User: The target is an HMA domain-containing protein from Halobacteria.

Target sequence: MYLSHPVRRLREDPVAGEDVTLVVELGDCSAEELAETVESLGGEVEAELRFDSYRVRVAQEAVDEFCELEGLATVETDGAVGYGGDAGEDMR

Starting binder sequence: SSIYLSQMRISLIKQRNYLIKIRNDPSNAREYLKQFRRASDEFDDALEEAEKRINSEELERLIKEFYELQAIGHPVFHAVYVQ

Co-folded model of the target and the binder:
């Protein structure tokens, strides 16, 4: 499973009370298993994308548990998260 | 220059090259976008180390160039993955 740098940062340093949008590519995991996991975390599968990919919204505090779902190929942010640590979530 | 600044420069060159490849060979755009994102993460890994050690105008310029490439790459990602 590949995790982008911003996702690895969110696992370590989430901001309480904030959501994040992820782009998730499935490996062996089914879309149904993905949806069940996202819903159990209080999130939403916002869209099906091409290439077995999905746009998913979850609380930042849920990202670490979300990344424990087996059978994901990649987890990345949807490009709205800033780099460099502190406010890291700023628009670009 | 430090090894972290050098890695950041190399990562930016990779990112530019993958964007050019997408334009010239769009049938492989998915793979080139994956490599663009991997190079972006290499930049971020090096940046994390550089910020602990370096405070220079060159570091600021490299960060600005990175954000410019991300701004180009984001719409390309959406054109490939949403369509």
């Amino acid at each position: 499973m590949y995790l982008s740098h911003p996702v690895r940062r969110l696992r370590e340093d989430p901001v309480a009370g904030e959501d994040v949008t992820l782009v998730v590519e499935l490996g062996d995991c089914s879309a149904e298993e993905l949806a069940e996991t996202v819903e159990s975390l209080g999130g939403e599968v916002e869209a099906e994308l091409r290439f077995d990919s999905y746009r998913v919204r979850v609380a930042q505090e849920a990202v670490d548990e979300f990344c424990e779902l087996e059978g994901l190929a990649t987890v990345e942010t949807d490009g709205a998260v800033g780099y460099g640590g502190d406010a890291g979530e700023d628009m670009r | 220059s430090s090894i972290y600044l050098s890695q950041m420069r190399i990562s930016l060159i990779k990112q530019r090259n993958y964007l050019i490849k997408i334009r010239n060979d769009p049938s492989n755009a998915r793979e080139y976008l994956k490599q663009f994102r991997r190079a972006s993460d290499e930049f971020d890994d090096a940046l994390e180390e550089a910020e602990k050690r370096i405070n220079s105008e060159e570091l600021e310029r490299l960060i600005k160039e990175f954000y410019e490439l991300q701004a180009i790459g984001h719409p390309v990602f959406h054109a490939v993955y949403v369509q």

All structures and outcomes here come from computational predictions of the binding interface, not from measurements.

For the first trial, true or false: Arg38→Lys in the binder is predicted to strengthen binding.

Reply: False; predicted binding gets weaker. Arg38, on the binder's second helix, lies against the target's Tyr2, while lysine finds no stable partner. The charge is the same, so the loss probably reflects arginine's flat guanidinium group, which suits an aromatic ring. The starting design remains the parent, the best so far, on which each trial is built.

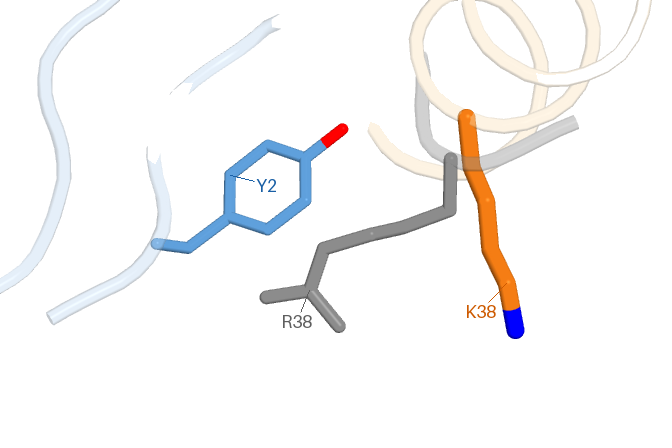
Arg38→Lys beside target Tyr2, with the old side chain gray, the new one orange and target residues blue. Throughout, dashed lines are the polar contacts of just the one model drawn; the text counts only contacts that most of the models share.

User: Is the variant with Phe66→Ile, Tyr81→His and Gln83→Ala predicted to bind better than the parent, worse, or the same?

Reply: Far worse, with no reliable placement on the target. In the parent's third helix, Phe66 touches target Tyr83, and Tyr81 rests on target Phe51 and Ser53 while hydrogen-bonding to Arg50, backbone to backbone. The binder's terminal Gln83 only grazes that arginine. Replacing two large aromatics may be the cost, but the mutations can't be separated.

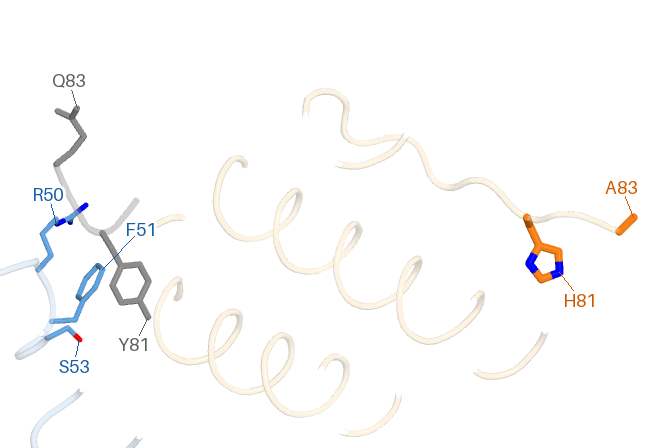
Tyr81→His and Gln83→Ala laid onto the parent's pose, near target Arg50, Phe51 and Ser53.

User: Tell me whether Arg38→Leu, Glu51→Leu and Gln83→Ile together affect predicted binding.

Reply: They seem to: binding weakens. Leu38 still touches target Tyr2, Leu51 gives up a faint contact with target Gly84, and Ile83 gains packing against target Glu48, Leu49 and Arg50. These contacts don't explain the decline.

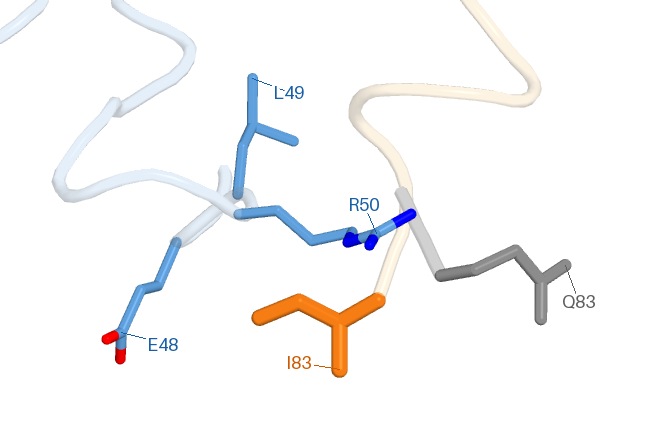
Gln83→Ile beside target Glu48, Leu49 and Arg50.

User: In the computational model, does Asp41→Leu tighten or loosen the complex?

Reply: It loosens the complex greatly, leaving no trustworthy pose. Asp41, on the second helix, hydrogen-bonds to the target's Tyr2 and the backbone of its His5, and sits against Ser4 and His5. Leucine is bulkier and nonpolar, presumably a poor match for this close, polar spot.

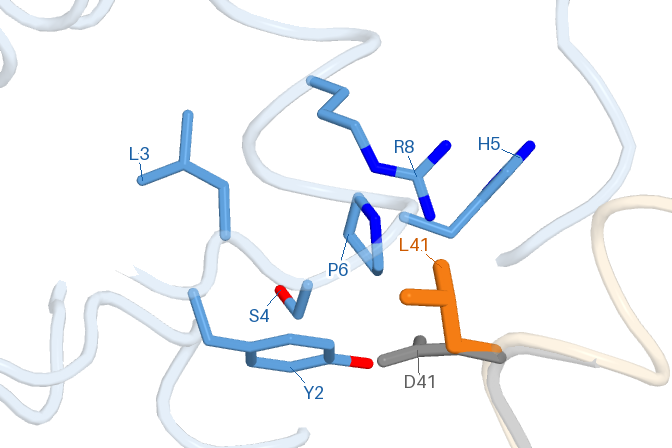
Asp41→Leu laid onto the parent's pose, near target Tyr2, Ser4 and His5.

User: Say whether Phe66→Leu is expected to hurt or help binding.

Reply: It hurts badly, and the model no longer docks the binder with confidence. Phe66 meets target Tyr83 in the parent. Leucine is also hydrophobic, so the ring's size or shape may matter, at the interface or within the binder itself. That one contact doesn't settle which.

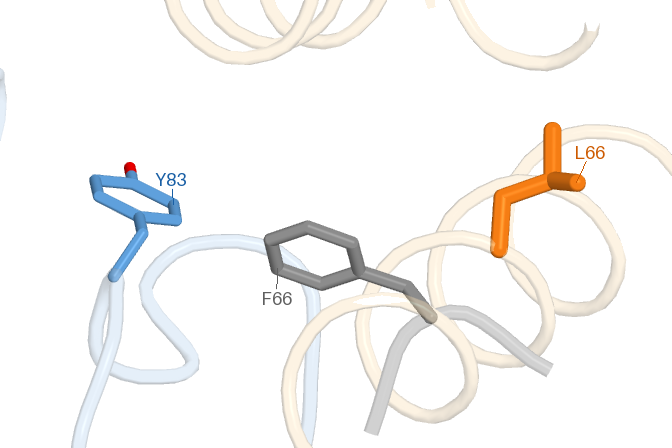
Phe66→Leu beside target Tyr83.

User: True or false: combining Asp41→Glu, Asp45→Ser and Tyr67→Gly strengthens predicted binding.

Reply: False; it gets far weaker, and the pose becomes uncertain. Glutamate lengthens the side chain that fits against target Tyr2 and His5. Serine cannot keep Asp45's salt bridge to target Arg8. Glycine removes a ring that touches target Tyr83 and hydrogen-bonds to Arg92, and it tends to destabilize helices. Any of these could contribute.

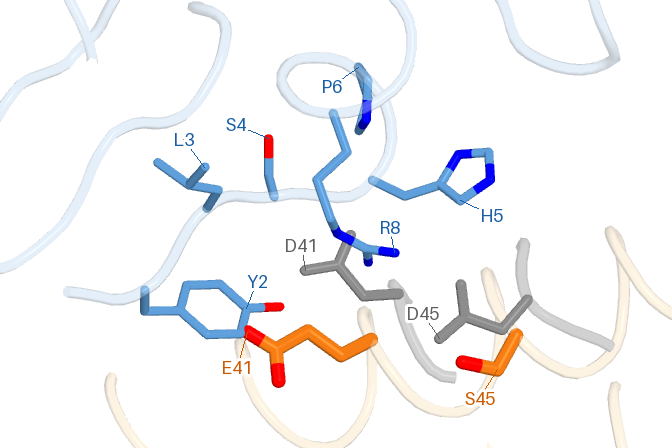
Asp41→Glu and Asp45→Ser laid onto the parent's pose, near target Tyr2, His5 and Arg8.

User: Does Tyr81→Phe come out better, worse, or the same in predicted binding?

Reply: Worse. Phenylalanine keeps the backbone bond to target Arg50 and the packing on Phe51, but no longer reaches Ser53. Elsewhere, binder His74 gains a hydrogen bond to the backbone of target Gly79, and binder Phe66 leaves target Tyr83. Only a hydroxyl is removed, which suggests that tyrosine's polar tip is useful here.

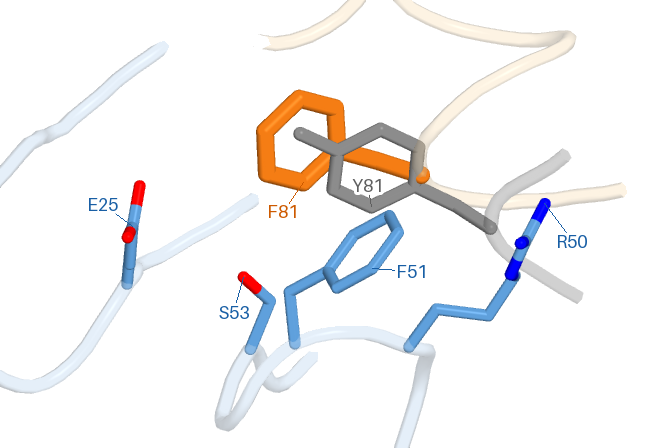
Tyr81→Phe among target Glu25, Arg50, Phe51 and Ser53.

User: Tell me whether Gln70→Glu changes the modelled binding.

Reply: It doesn't appear to. Gln70, on the third helix, only brushes target Tyr83, and glutamate has no lasting contact. Binder Phe66 and Tyr67 both come off Tyr83, while binder His74 gains packing and a hydrogen bond to the backbone of target Ala80. Gains and losses may roughly cancel, and the parent stays.

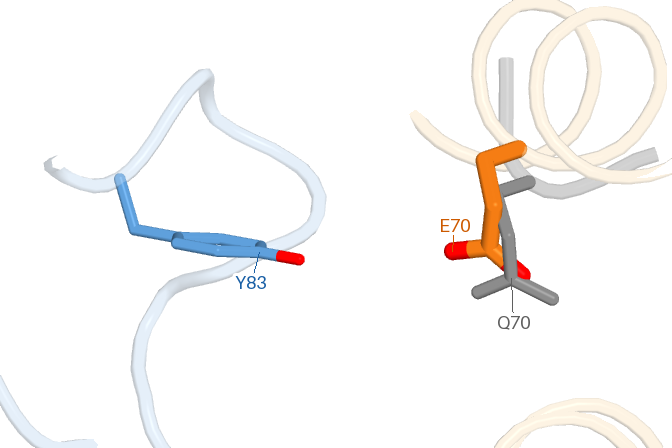
Gln70→Glu beside target Tyr83.

User: In the model, do Arg30→His, Asp41→Glu and Glu48→Thr tighten or loosen the complex?

Reply: They loosen it sharply; no dependable arrangement emerges. In the parent, Arg30 forms a salt bridge with target Glu25 and leans on Phe51, while binder Glu48 hydrogen-bonds to target His5. Their shorter replacements may not reach. Both variants carrying Glu41 fare very poorly, though neither isolates it.

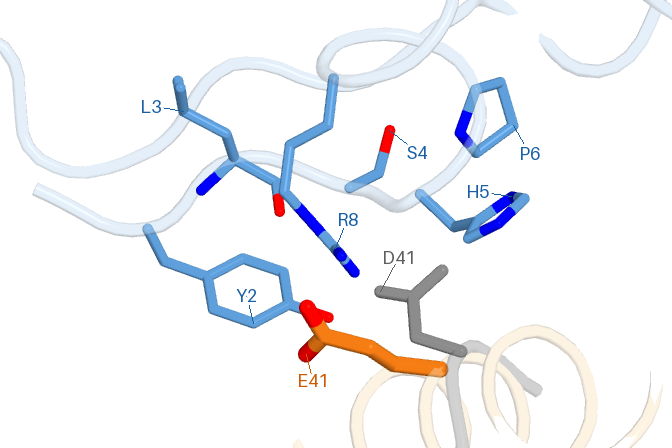
Asp41→Glu laid onto the parent's pose, near target Tyr2, Ser4 and His5.

User: Say whether Arg30→Met, Asp44→Glu and Asp45→Glu hurt or help predicted binding.

Reply: They hurt, and the pose shifts. Met30 keeps the packing on target Phe51 but cannot pair with Glu25. Glu44 retains target His5 and loses Tyr83, while Glu45 preserves the bridge to Arg8 and also touches His5. Binder Tyr81 replaces Phe77 against target Val23. The missing salt bridge is a plausible cause, though not an isolated one.

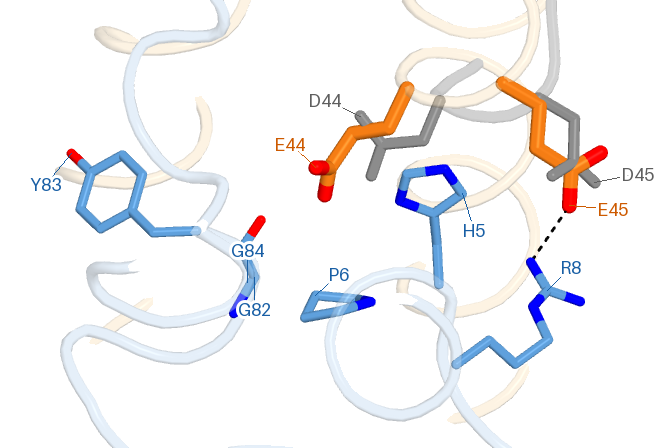
Asp44→Glu and Asp45→Glu near target His5, Arg8 and Tyr83.

User: True or false: Arg37→Glu, Glu48→Asp and His78→Ser improve the modelled binding.

Reply: False; it gets weaker, and the binder moves. Arg37's salt bridge with target Glu76 gives way to two neighbouring negative charges, and Ser78 loses the histidine's hydrogen bond to target Asp78. Asp48 keeps its bond to target His5 and adds a salt bridge to Arg9, apparently too little to compensate.

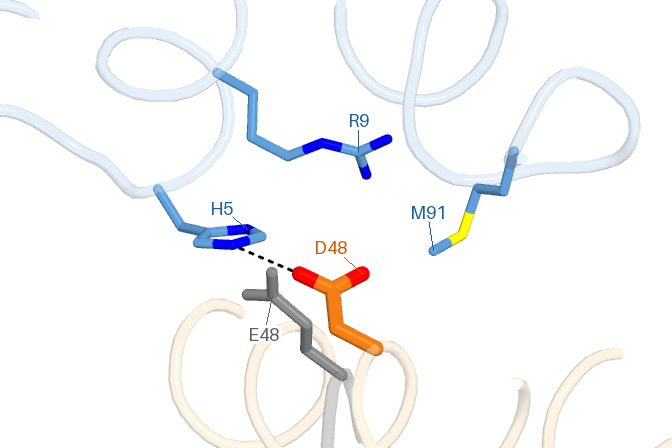
Glu48→Asp near target His5, Arg9 and Met91.

User: How does Arg38→Glu compare with the parent in predicted binding: better, worse, or the same?

Reply: Far worse, with no convincing bound pose. Glutamate removes the guanidinium that rests on target Tyr2 and adds negative charge facing an acidic target. That could explain why it does more harm than lysine or the leucine-containing variant.

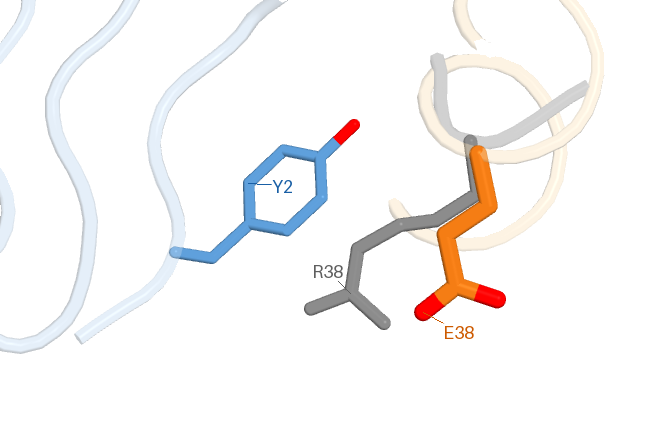
Arg38→Glu laid onto the parent's pose, beside target Tyr2.

User: Tell me whether Asp44→Leu affects predicted binding.

Reply: It seems to: binding improves greatly. Asp44, on the second helix, lies against target His5 and Tyr83 without forming a salt bridge. Leucine packs against His5 and Pro6, and binder Glu48 also settles against His5. A hydrophobic side chain probably suits these rings better than a partly buried charge.

The gain comes even though binder Asp41 moves near the like-charged target Glu76 and binder Phe66 leaves target Tyr83, so Phe66's importance seems to go beyond that contact. This variant becomes the parent.

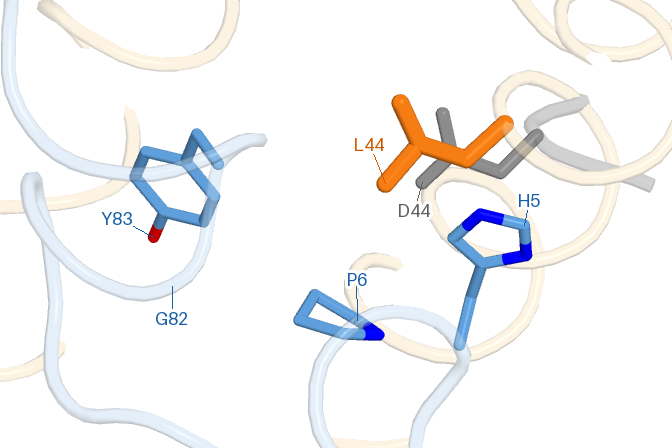
Asp44→Leu near target His5, Pro6 and Tyr83.

User: In the computational model, does Phe77→Leu tighten or loosen the complex?

Reply: It loosens the complex relative to the Leu44 parent. Phe77, on the third helix, covers Val23 on a target strand. Leucine loses that contact and merely skims target Asp78, and the pose shifts. The longer reach of the ring seems to be needed.

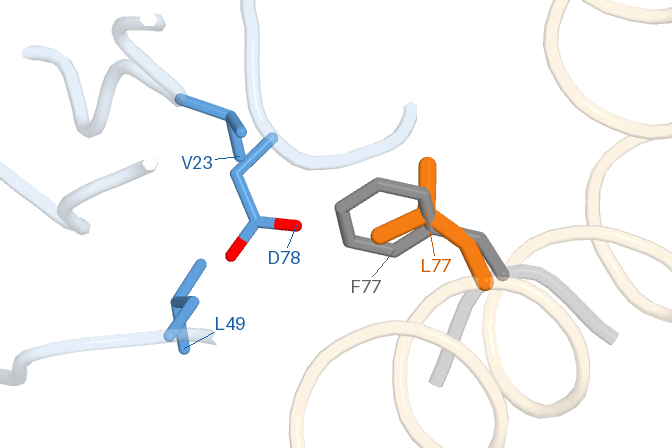
Phe77→Leu near target Val23, Leu49 and Asp78.

User: Say whether Arg37→Gln, Phe77→Asp and Tyr81→Val are predicted to hurt or help.

Reply: They hurt severely, and the binder has no well-defined position. Glutamine cannot form the salt bridge to target Glu76, aspartate puts a charge where a ring covered target Val23, and valine offers much less surface to target Phe51. The blame can't be assigned to any one of them.

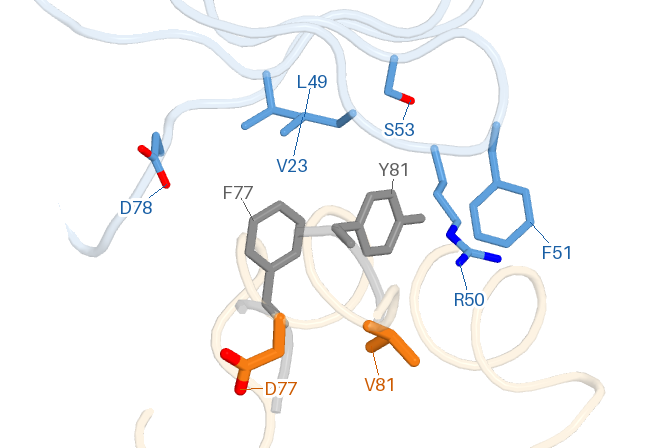
Tyr81→Val and Phe77→Asp near target Val23, Arg50, Phe51 and Asp78.

User: True or false: Leu44→Tyr strengthens predicted binding.

Reply: False; it gets weaker. Tyrosine keeps the contacts with target His5 and Pro6 and adds Tyr83, so the contacts alone don't account for the result. Its larger, stiffer ring and hydroxyl may fit less comfortably than leucine.

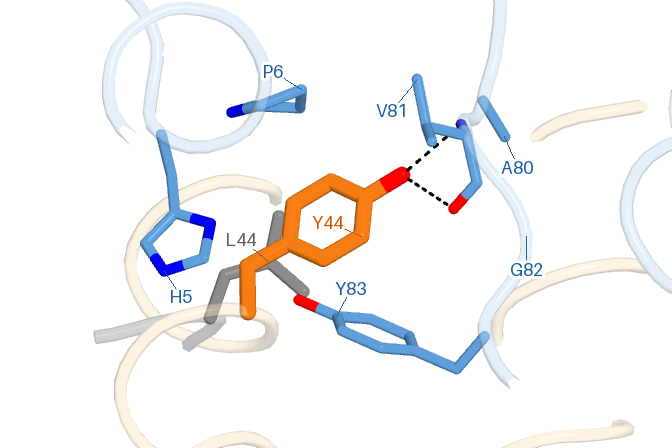
Leu44→Tyr near target His5, Pro6 and Tyr83.

User: Is a variant with Leu44→Ala, Asp45→Arg and Tyr81→Ile expected to bind better, worse, or the same?

Reply: Worse. Ala44 touches target His5 and Tyr83 but loses Pro6. Arg45 still lies against His5, but lacks aspartate's hydrogen bond to it and the salt bridge to target Arg8. Ile81 keeps the backbone bond to target Arg50 and packs on Leu49 and Phe51, while binder Val80 slips off Phe51. Reduced packing and the charge reversal may both contribute.

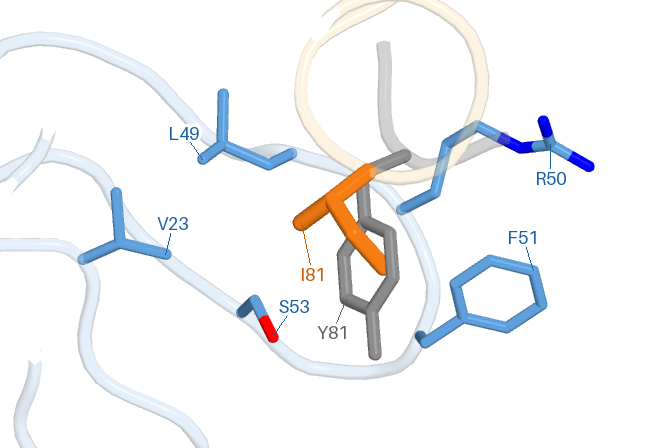
Tyr81→Ile near target Leu49, Arg50, Phe51 and Ser53.

User: Tell me whether Asp41→Ser, Tyr67→Phe and Val80→Ile affect the modelled binding.

Reply: They seem to: binding improves, in a shifted pose. Ser41 gives up aspartate's hydrogen bonds and only lightly touches target Tyr2 and Arg8, but it also removes a negative charge near target Glu76. Tyr67 makes only glancing contact with target Tyr83 and Arg92 in this parent, whereas Phe67 nestles against His5, Gly88 and Met91. Ile80, like valine, packs on target Phe51 and bonds to Arg50 through its backbone.

Binder Arg37 now lies against target Tyr2 and Thr74, Arg38 leaves Tyr2, and Leu44 trades target Pro6 for Arg8. Less repulsion and better nonpolar packing are plausible reasons, but no single mutation can take the credit. All three carry into the new parent.

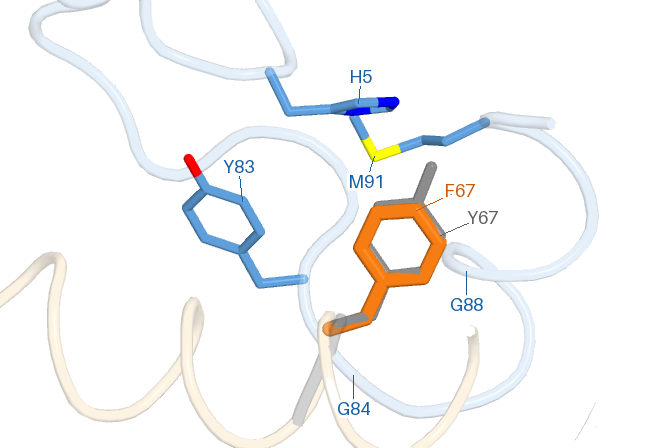
Tyr67→Phe near target His5, Gly88 and Met91, with the old binder laid onto the new pose.

User: In the model, does Tyr81→Arg tighten or loosen the complex?

Reply: It loosens it drastically, with no credible pose. In this parent, Tyr81 hydrogen-bonds to target Glu25, packs against Glu25 and Phe51, and keeps its backbone bond to Arg50. Arginine could in principle pair with Glu25, but a flexible, charged chain apparently can't replace a rigid ring with a polar tip. The parent stays.

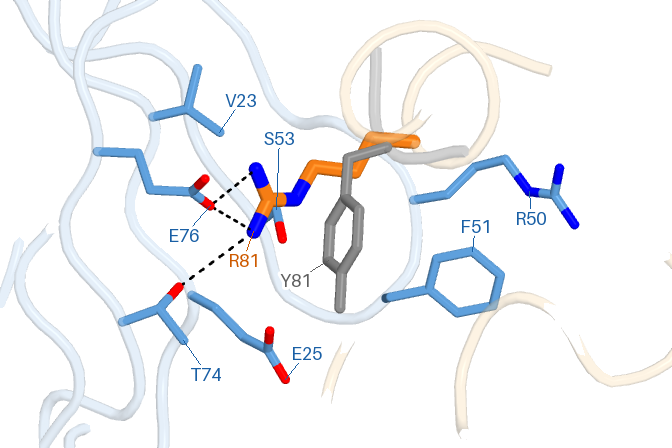
Tyr81→Arg near target Glu25, Arg50 and Phe51.

User: Which design is best overall, and what does this target want from a binder?

Reply: The best carries Asp41→Ser, Asp44→Leu, Tyr67→Phe and Val80→Ile. It has a confidently modelled interface and is predicted to bind far better than the starting design.

Final binder sequence: SSIYLSQMRISLIKQRNYLIKIRNDPSNAREYLKQFRRASSEFLDALEEAEKRINSEELERLIKEFFELQAIGHPVFHAIYVQ

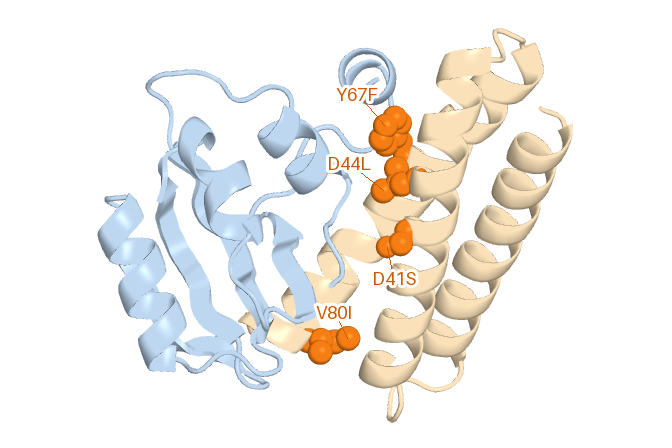
The final complex, with the target pale blue, the binder pale orange and side chains that differ from the start as orange spheres.

The predictions favor hydrophobic packing around the target's His5: leucine at binder position 44, the clearest single gain, with phenylalanine at 66 and, on less direct evidence, at 67. Against the target's strands and the adjoining Phe51, they favor Phe77 over target Val23, a branched hydrophobic residue at 80, and Tyr81, which supplies both a ring and a hydroxyl.

Complementary charges surround this packing, with binder Arg30 meeting target Glu25, Arg37 meeting Glu76, Asp45 meeting Arg8, and Glu60 meeting Arg92. Binder His74 and His78 hydrogen-bond to target Asp78. The first three pairs and His78 are altered only alongside other mutations, and Glu60 and His74 are untested, so their individual worth is uncertain. Position 41 appears to suit a small polar residue, and arginine is preferred at 38, although its Tyr2 contact is gone in the final pose.

The predictions argue against longer or greasy side chains at 41, acids at 37 or 38, a charge or bulky ring at 44, and replacing the aromatics at 66, 77 or 81, even with similar residues.